# Fitting a helical minibinder to the RelE toxin

A binder for this site on the bacterial toxin RelE has to cover greasy side chains on both helices and strands, while satisfying the backbone polar groups of nearby loops.

The target sequence: MYYFIIMRFTVEKLPQAEAEIKSLEESQQKLLSDEYTKIETQGIEFVRVKPIQKEIFEIKPNELRSLFKYKAGKIIVVGVVFVKKTQKTPKEIIKLAKKRLKEV

The starting 76-residue minibinder: MSNVDFGLELLAEYLDSYGDRLTPEDKRQVRAAFERSMRRADPEDREEVRRYVEAMGEIFIRAVLEAREEMRRRRQ

The predicted pose of the binder on its target:
Amino acid sequence: MYYFIIMRFTVEKLPQAEAEIKSLEESQQKLLSDEYTKIETQGIEFVRVKPIQKEIFEIKPNELRSLFKYKAGKIIVVGVVFVKKTQKTPKEIIKLAKKRLKEV
Amino acid sequence: MSNVDFGLELLAEYLDSYGDRLTPEDKRQVRAAFERSMRRADPEDREEVRRYVEAMGEIFIRAVLEAREEMRRRRQ
Repeated sequence: MYYFIIMRFTVEKLPQAEAEIKSLEESQQKLLSDEYTKIETQGIEFVRVKPIQKEIFEIKPNELRSLFKYKAGKIIVVGVVFVKKTQKTPKEIIKLAKKRLKEV
Repeated sequence: MSNVDFGLELLAEYLDSYGDRLTPEDKRQVRAAFERSMRRADPEDREEVRRYVEAMGEIFIRAVLEAREEMRRRRQ
């Protein structure tokens, strides 16, 4: 059946998240790009995804974090990108993601 | 029971609650994707697993329902 197609999601980025990505080192931008490409070409189950709270999810790699929300049409919308400096995602960053992704 | 097995049992109950809205094939696809996703996430305890099932289960189910609806719409 269409298993591999079903779990692929288009990755969209809010303008503010795009700006955050552009502020990263080139090697970090490449790591994120590769992870997003896995979601788009292989499936979201092939990246490390963690629910942070209702409707807000976190993607890794390494110390990089993308906070996203699901959108109808098999789209995920990245609202915040940051470099994790502690084990827990800061409350301020989660709050920012909720604010930016409110309309999604 | 492992965290993965626990999660799969919770997922099975969640899938069953959808009744006829999910075909056996839909459930198989969701289960396979969910297992891969959860093994990769490697949740630490049963509470994290439960949160994972609720959040990620919904995403995979929505993906399957949207794909099936798209196929039905194209046949019409």

All structures and binding changes here come from computational modelling, not measurement. Each design mutates the best binder so far, the incumbent. Residues with three-letter names belong to the target unless called the binder's.

## Where helices 2 and 3 meet the target

Design 1 combines R36K, R40Y and F60L. The first arginine hydrogen-bonds to Tyr3, the second to the Glu45 and Phe46 backbone, and the phenylalanine rests on Met7 and Ile44. Swapping these in is predicted to leave a weaker binder. Those hydrogen bonds vanish and leucine reaches only Met7, so either polar or nonpolar losses could be responsible.

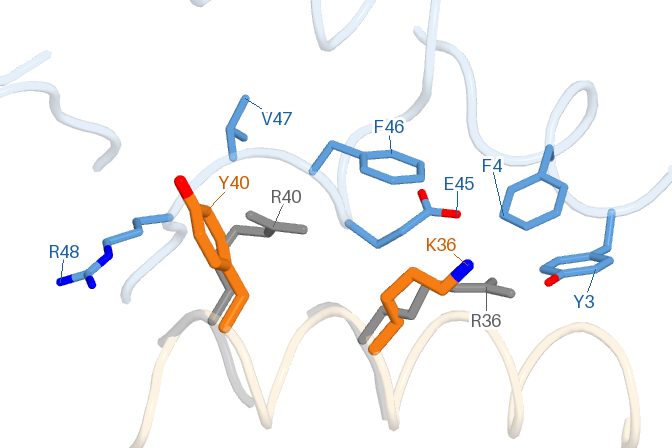
R40Y and R36K near Tyr3, Glu45, Phe46 and Arg48, with old side chains gray, new ones orange and target residues blue. The close-ups each come from a single predicted structure, whose polar contacts are dashed; the text follows the consensus of the predictions, so the two can differ.

Design 2 carries Y52F, F60G and V64P, at positions touching Pro51, the Met7/Ile44 pair and Ile6, respectively. With these present, the modelled hold loosens drastically. No reliable bound arrangement emerges, plausibly because glycine and proline together destabilize helix 3.

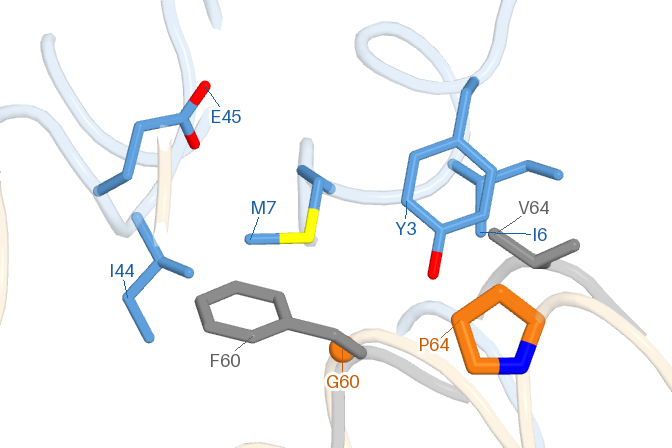
F60G and V64P beside Ile6, Met7 and Ile44.

Design 3 makes Q29V, R36T and E66D. The glutamine lies against Tyr3, the arginine against Tyr3, Glu45 and Phe46, and the glutamate hydrogen-bonds to Tyr70 and the Gly73 and Lys74 backbone. The prediction is an affinity gain, making this the incumbent. Valine keeps Tyr3, threonine keeps Glu45 and Phe46, and aspartate still bonds to Tyr70 and Gly73. Shorter side chains may let the helices settle closer, since binder positions 59 and 63 pick up Tyr70 and Phe9, but the credit cannot be divided.

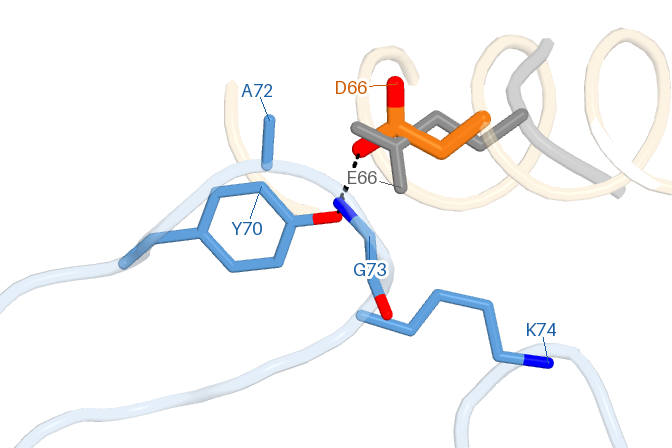
E66D beside Tyr70, Gly73 and Lys74.

## Helix 3 across the target's strands

Design 4 tests A55N alone, where alanine sits against Pro51 and Phe57. The computed verdict is strongly detrimental. Asparagine touches the same pair, probably crowding a polar amide into a tight, nonpolar spot. A new salt bridge from the binder's Glu48 to Lys50 does not compensate.

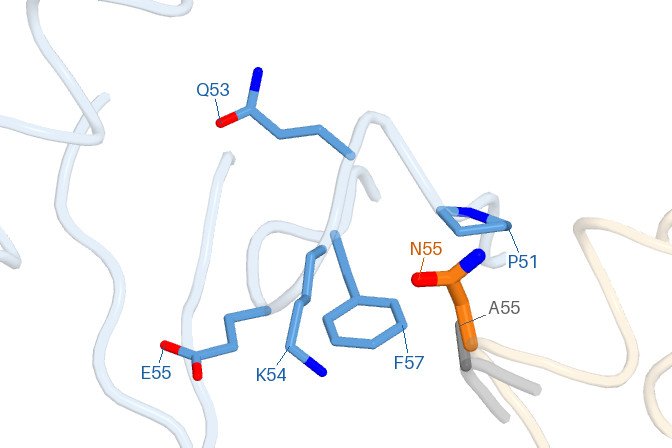
A55N with Pro51, Phe57 and neighbouring target residues.

Design 5 replaces that same alanine with A55G. This variant is expected to gain affinity, and it becomes the incumbent. Glycine only grazes Phe57, but the binder's Ile59 now reaches Phe68 and its Phe60 packs against Ile44. Together with the asparagine result, this suggests that removing bulk here lets the helix seat better, outweighing glycine's usual cost to helix stability.

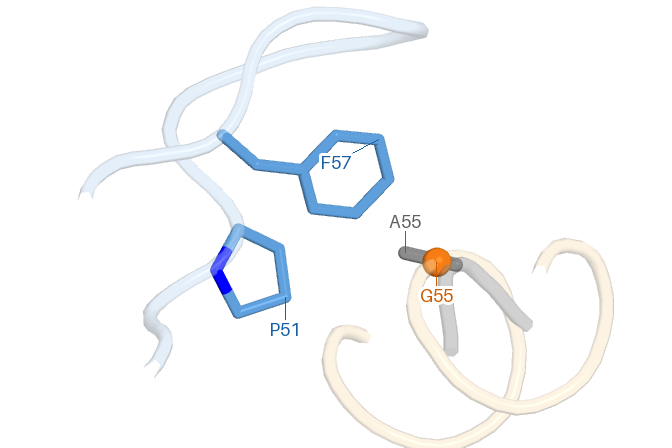
A55G opposite Pro51 and Phe57.

Design 6 introduces R51Q, M56S and A67V. The arginine skims Pro51, the methionine covers Val49 and Phe57, and the alanine brushes Ile6 and Lys74. These swaps leave a much weaker predicted binder. Glutamine and valine make firmer contacts and serine bonds to the Val49 backbone, yet losing methionine's nonpolar cover may matter more.

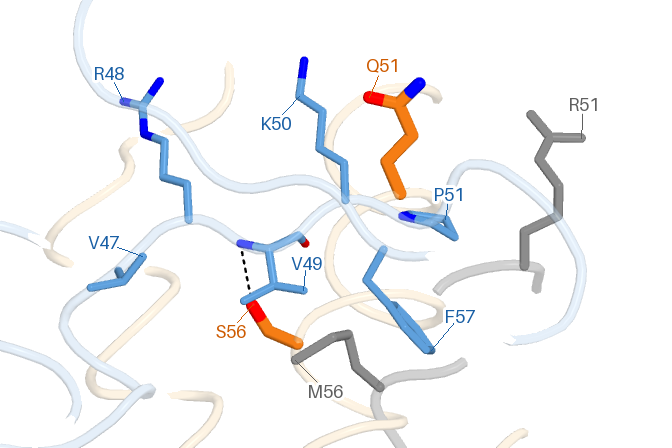
M56S and R51Q near Val49, Pro51 and Phe57.

Design 7 brings M56E, I59W and V64W. The methionine lies on Val49 and Phe57, the isoleucine among Phe9, Phe57, Phe68 and Tyr70, and the valine on Ile6. The hold is predicted to loosen sharply. Glutamate turns to Tyr70, the tryptophan at 59 shifts toward Lys71 and Ala72, and the binder's Asp66 loses its hydrogen bonds. The added bulk and charge seem to push helix 3 out of place.

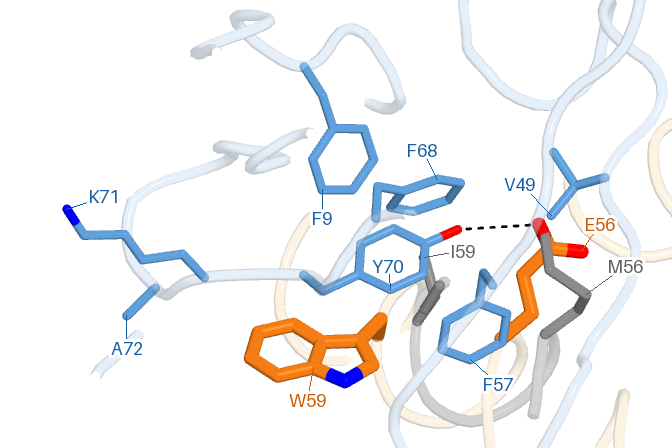
I59W and M56E with Phe9, Val49, Phe57 and Tyr70.

Design 8 contains Y14V, A32V and I59L. Only the isoleucine, in its aromatic cluster, has steady target contacts beforehand. Predicted affinity is about level, so the incumbent stays. The valine at 32 reaches Tyr3, while leucine keeps the cluster except for Phe68. Small gains and losses may cancel.

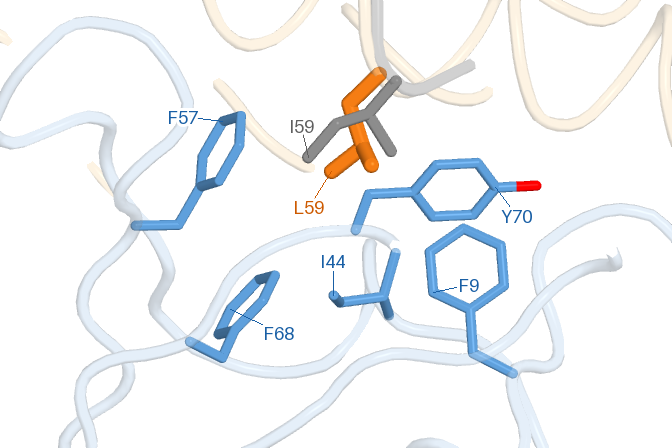
I59L among Phe9, Phe57, Phe68 and Tyr70.

Design 9 makes R75L, replacing an arginine with no lasting target contact. The modelled effect is inconsequential, and the mutation is not kept. Leucine also stays clear of the target, which probably explains the indifference.

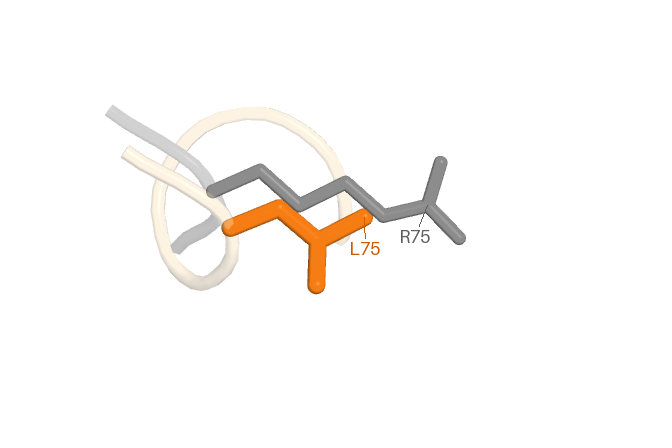
R75L, with no target residue close enough to draw.

## The nonpolar centre and its neighbours

Design 10 combines E25H, A33S and F60A. The glutamate touches Tyr3, the alanine Met7 and Glu45, and the phenylalanine Met7, Ile44 and Glu45. This variant is predicted to lose much of its affinity. Histidine makes no steady contact, and the other two retain only Met7. Removing the ring likely leaves a hollow, although that mutation is not isolated.

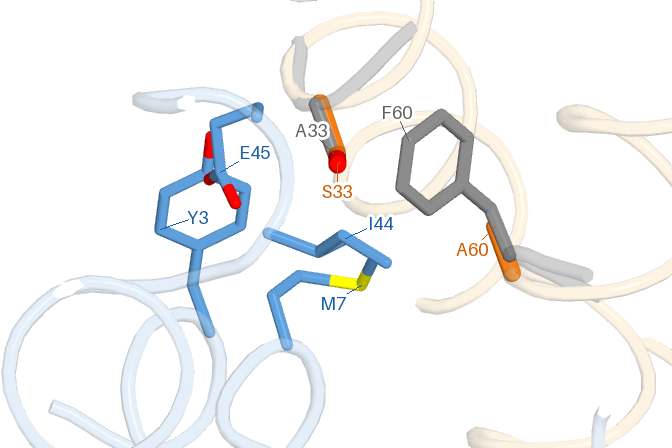
A33S and F60A near Met7, Ile44 and Glu45.

Design 11 tries A63Q, where alanine rests on Phe9. The swap leaves a far weaker binder in the model. Glutamine adds a contact with Met7, but the binder's Ile59 loses Phe68, its Phe60 loses Glu45 and its Arg62 loses Tyr70. A long polar side chain here apparently wedges the surfaces apart.

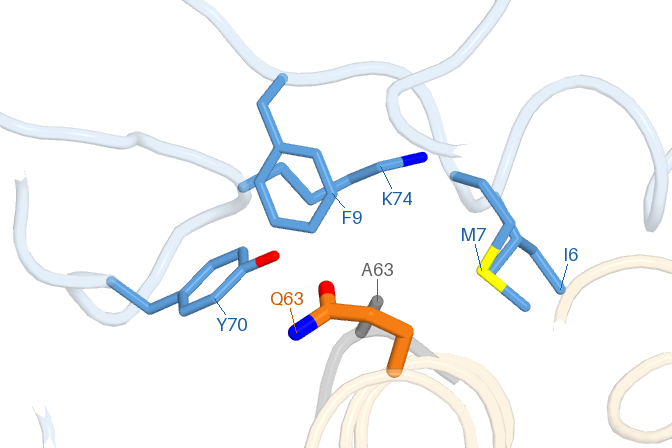
A63Q beside Met7, Phe9 and Tyr70.

Design 12 has R51E, M56I and I59L. The arginine skims Pro51, the methionine covers Val49 and Phe57, and the isoleucine occupies the aromatic cluster. The predicted hold tightens, and all three enter the incumbent. The new isoleucine at 56 adds Pro51, leucine keeps Phe9, Phe57 and Tyr70, and glutamate remains peripheral. Since I59L also appears in the neutral design 8, the benefit may come from better packing at 56 or from negative charge near a basic stretch of the target.

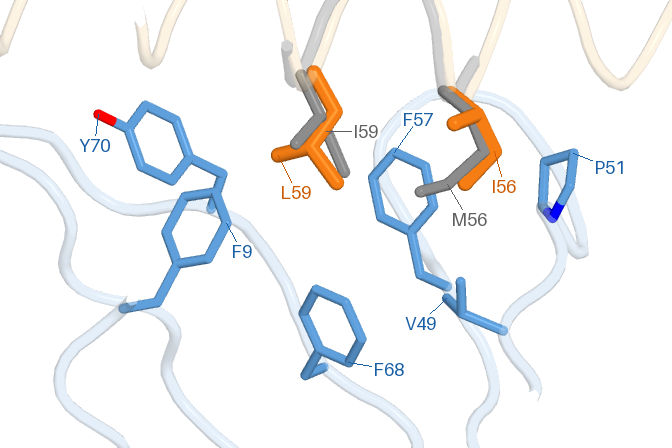
I59L and M56I against Phe9, Val49, Pro51, Phe57 and Tyr70.

Design 13 makes E25L, Y52W and R62N. The glutamate now has no steady partner, the tyrosine bonds to the Val49 backbone and lies along Lys50 and Pro51, and the arginine leans on Tyr70. A large affinity loss is predicted. Leucine finds Tyr2 and asparagine still meets Tyr70, while tryptophan keeps the packing but not the hydrogen bond, one plausible cost.

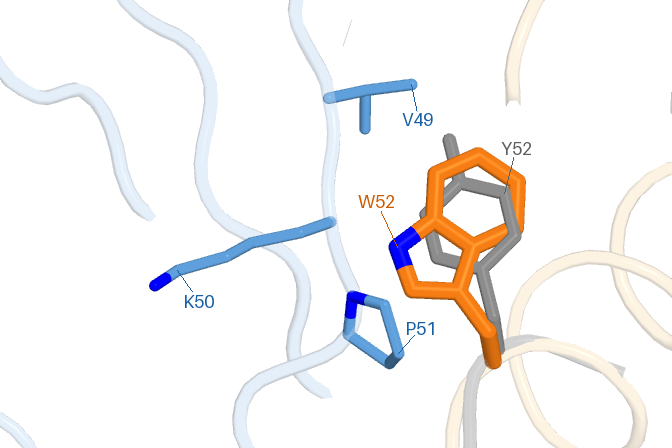
Y52W alongside Val49, Lys50 and Pro51.

Design 14 carries R28Y, E44W and L59Y. Of the old residues, only the leucine engages the target, at Phe9, Phe57 and Tyr70. The computed verdict is heavily detrimental. Tryptophan reaches Pro51, but the tyrosine at 59 retains only Tyr70, suggesting that it fits the cluster poorly.

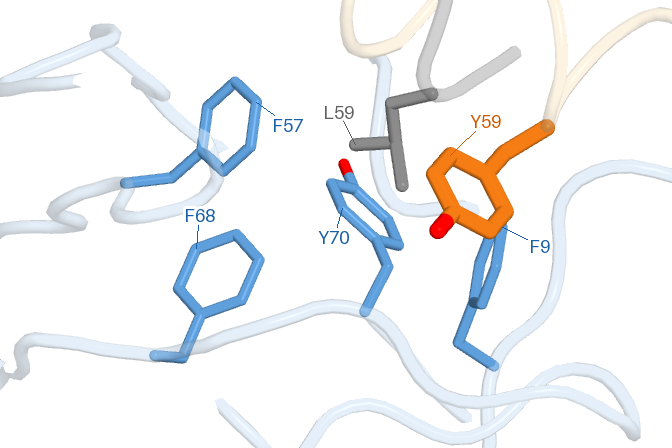
L59Y with Phe9, Phe57, Phe68 and Tyr70.

Design 15 introduces R62P, V64G and A67Y. The arginine contacts Tyr70, and both the valine and the alanine contact Ile6. This variant is expected to lose affinity severely. The model cannot place it with confidence, and as in design 2, proline and glycine may disrupt helix 3.

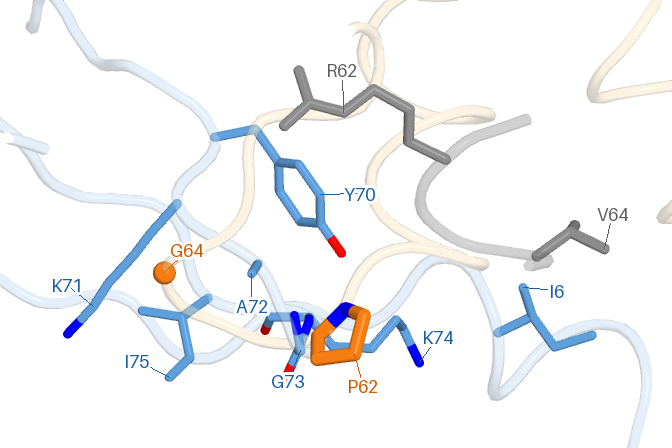
R62P and V64G laid onto the incumbent's pose, near Ile6 and Tyr70.

Design 16 combines R28Y, L59F and D66K. The arginine is unengaged, the leucine sits in the cluster, and the aspartate bonds to Tyr70 and the Gly73 backbone. The swaps leave a much weaker predicted binder. Phenylalanine actually reaches further, to Ile44, Phe68 and Ile76, but lysine forms neither hydrogen bond, and the binder's Arg40 loses its bond to Phe46. Extra packing apparently cannot offset these polar losses.

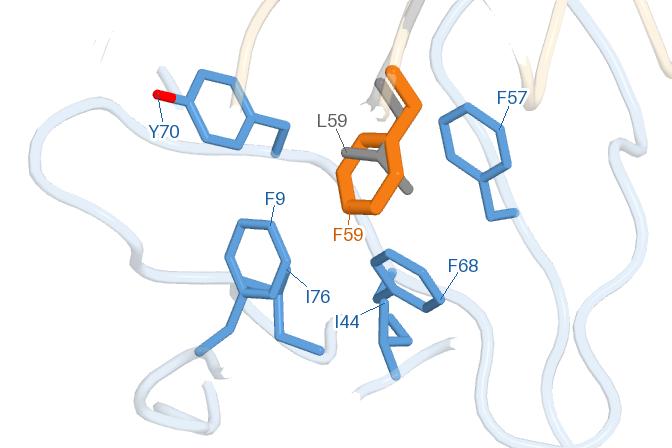
L59F among Phe9, Ile44, Phe57, Phe68, Tyr70 and Ile76.

## The rim of the site

Design 17 tests V29L, where valine touches Tyr3 and Ile6. The modelled hold stays about the same, and valine is retained. Leucine keeps Ile6 and exchanges Tyr3 for Tyr2, seemingly an even trade.

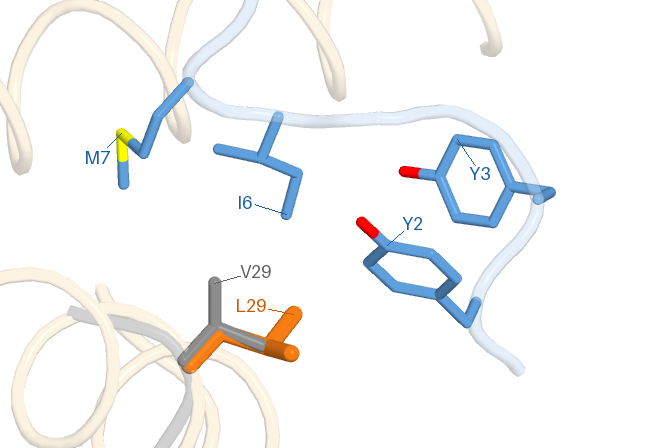
V29L near Tyr2, Tyr3 and Ile6.

Design 18 isolates R62N, replacing the arginine that leans on Tyr70. The prediction is an affinity loss. Asparagine still touches the ring, but the binder's Asp66 no longer packs against Tyr70 and Gly73. The long, cationic arginine may both suit the aromatic ring and steady that aspartate. The loss is smaller than in design 13, implying that the other mutations there also cost something.

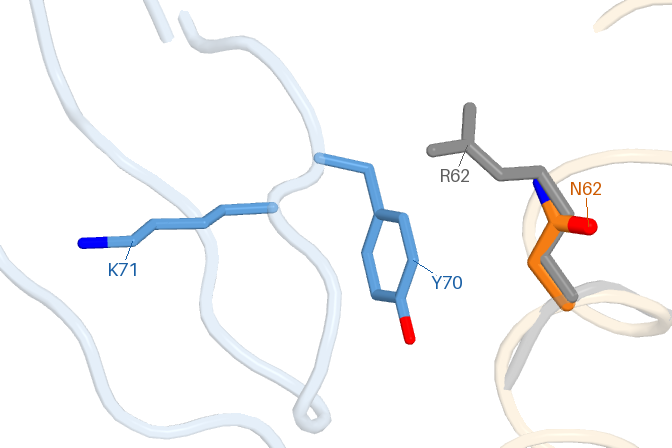
R62N beside Tyr70 and Lys71.

Design 19 makes E44M, Y52L and R62Q. The glutamate lacks steady contacts, the tyrosine engages Val49, Lys50 and Pro51, and the arginine meets Tyr70. The computed verdict is detrimental. Methionine stays unengaged and glutamine keeps Tyr70, while leucine holds only Pro51. The missing backbone hydrogen bond and the missing arginine could both contribute.

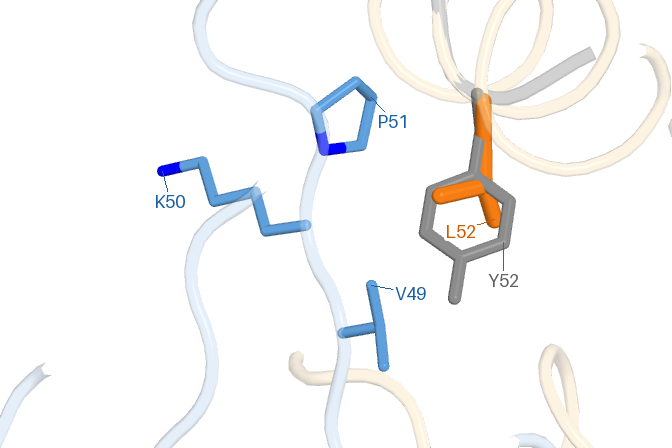
Y52L next to Val49, Lys50 and Pro51.

## What the target wants

The best overall is design 12, predicted to bind far better than the start. It accumulates Q29V, R36T, R51E, A55G, M56I, I59L and E66D.

Its sequence: MSNVDFGLELLAEYLDSYGDRLTPEDKRVVRAAFETSMRRADPEDREEVREYVEGIGELFIRAVLDAREEMRRRRQ

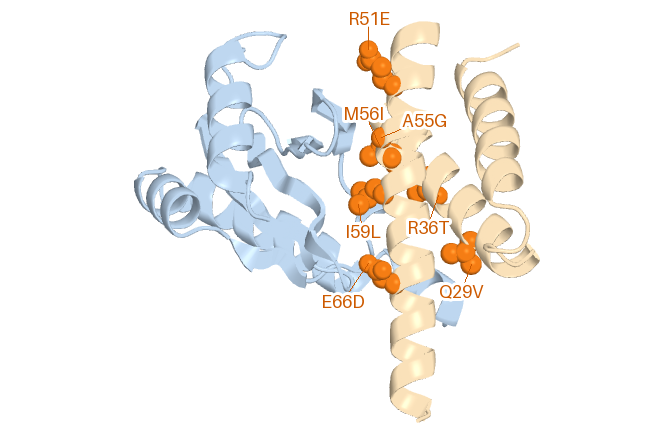
The final complex, with the target pale blue, the binder pale orange and side chains that differ from the start as orange spheres.

The predictions favor a closely seated helix 3 with a nonpolar centre. On the binder, that means isoleucine at 56 over Val49, Pro51 and Phe57, leucine or isoleucine at 59 in the aromatic cluster, and phenylalanine at 60 on Met7 and Ile44. Compact nonpolar residues at 29, 64 and 67 cover Ile6. The clearest single-mutation lessons are to keep 55 and 63 tiny, with glycine and alanine respectively, and to retain arginine at 62.

Around this centre, the models favor three hydrogen-bonding anchors: the binder's Arg40 to the Phe46 backbone, its Tyr52 to the Val49 backbone, and its Asp66 to Tyr70 and Gly73. They disfavor designs with polar residues at 56, aromatics at 59, smaller residues at 60 or proline within helix 3, though that evidence comes from combined mutations.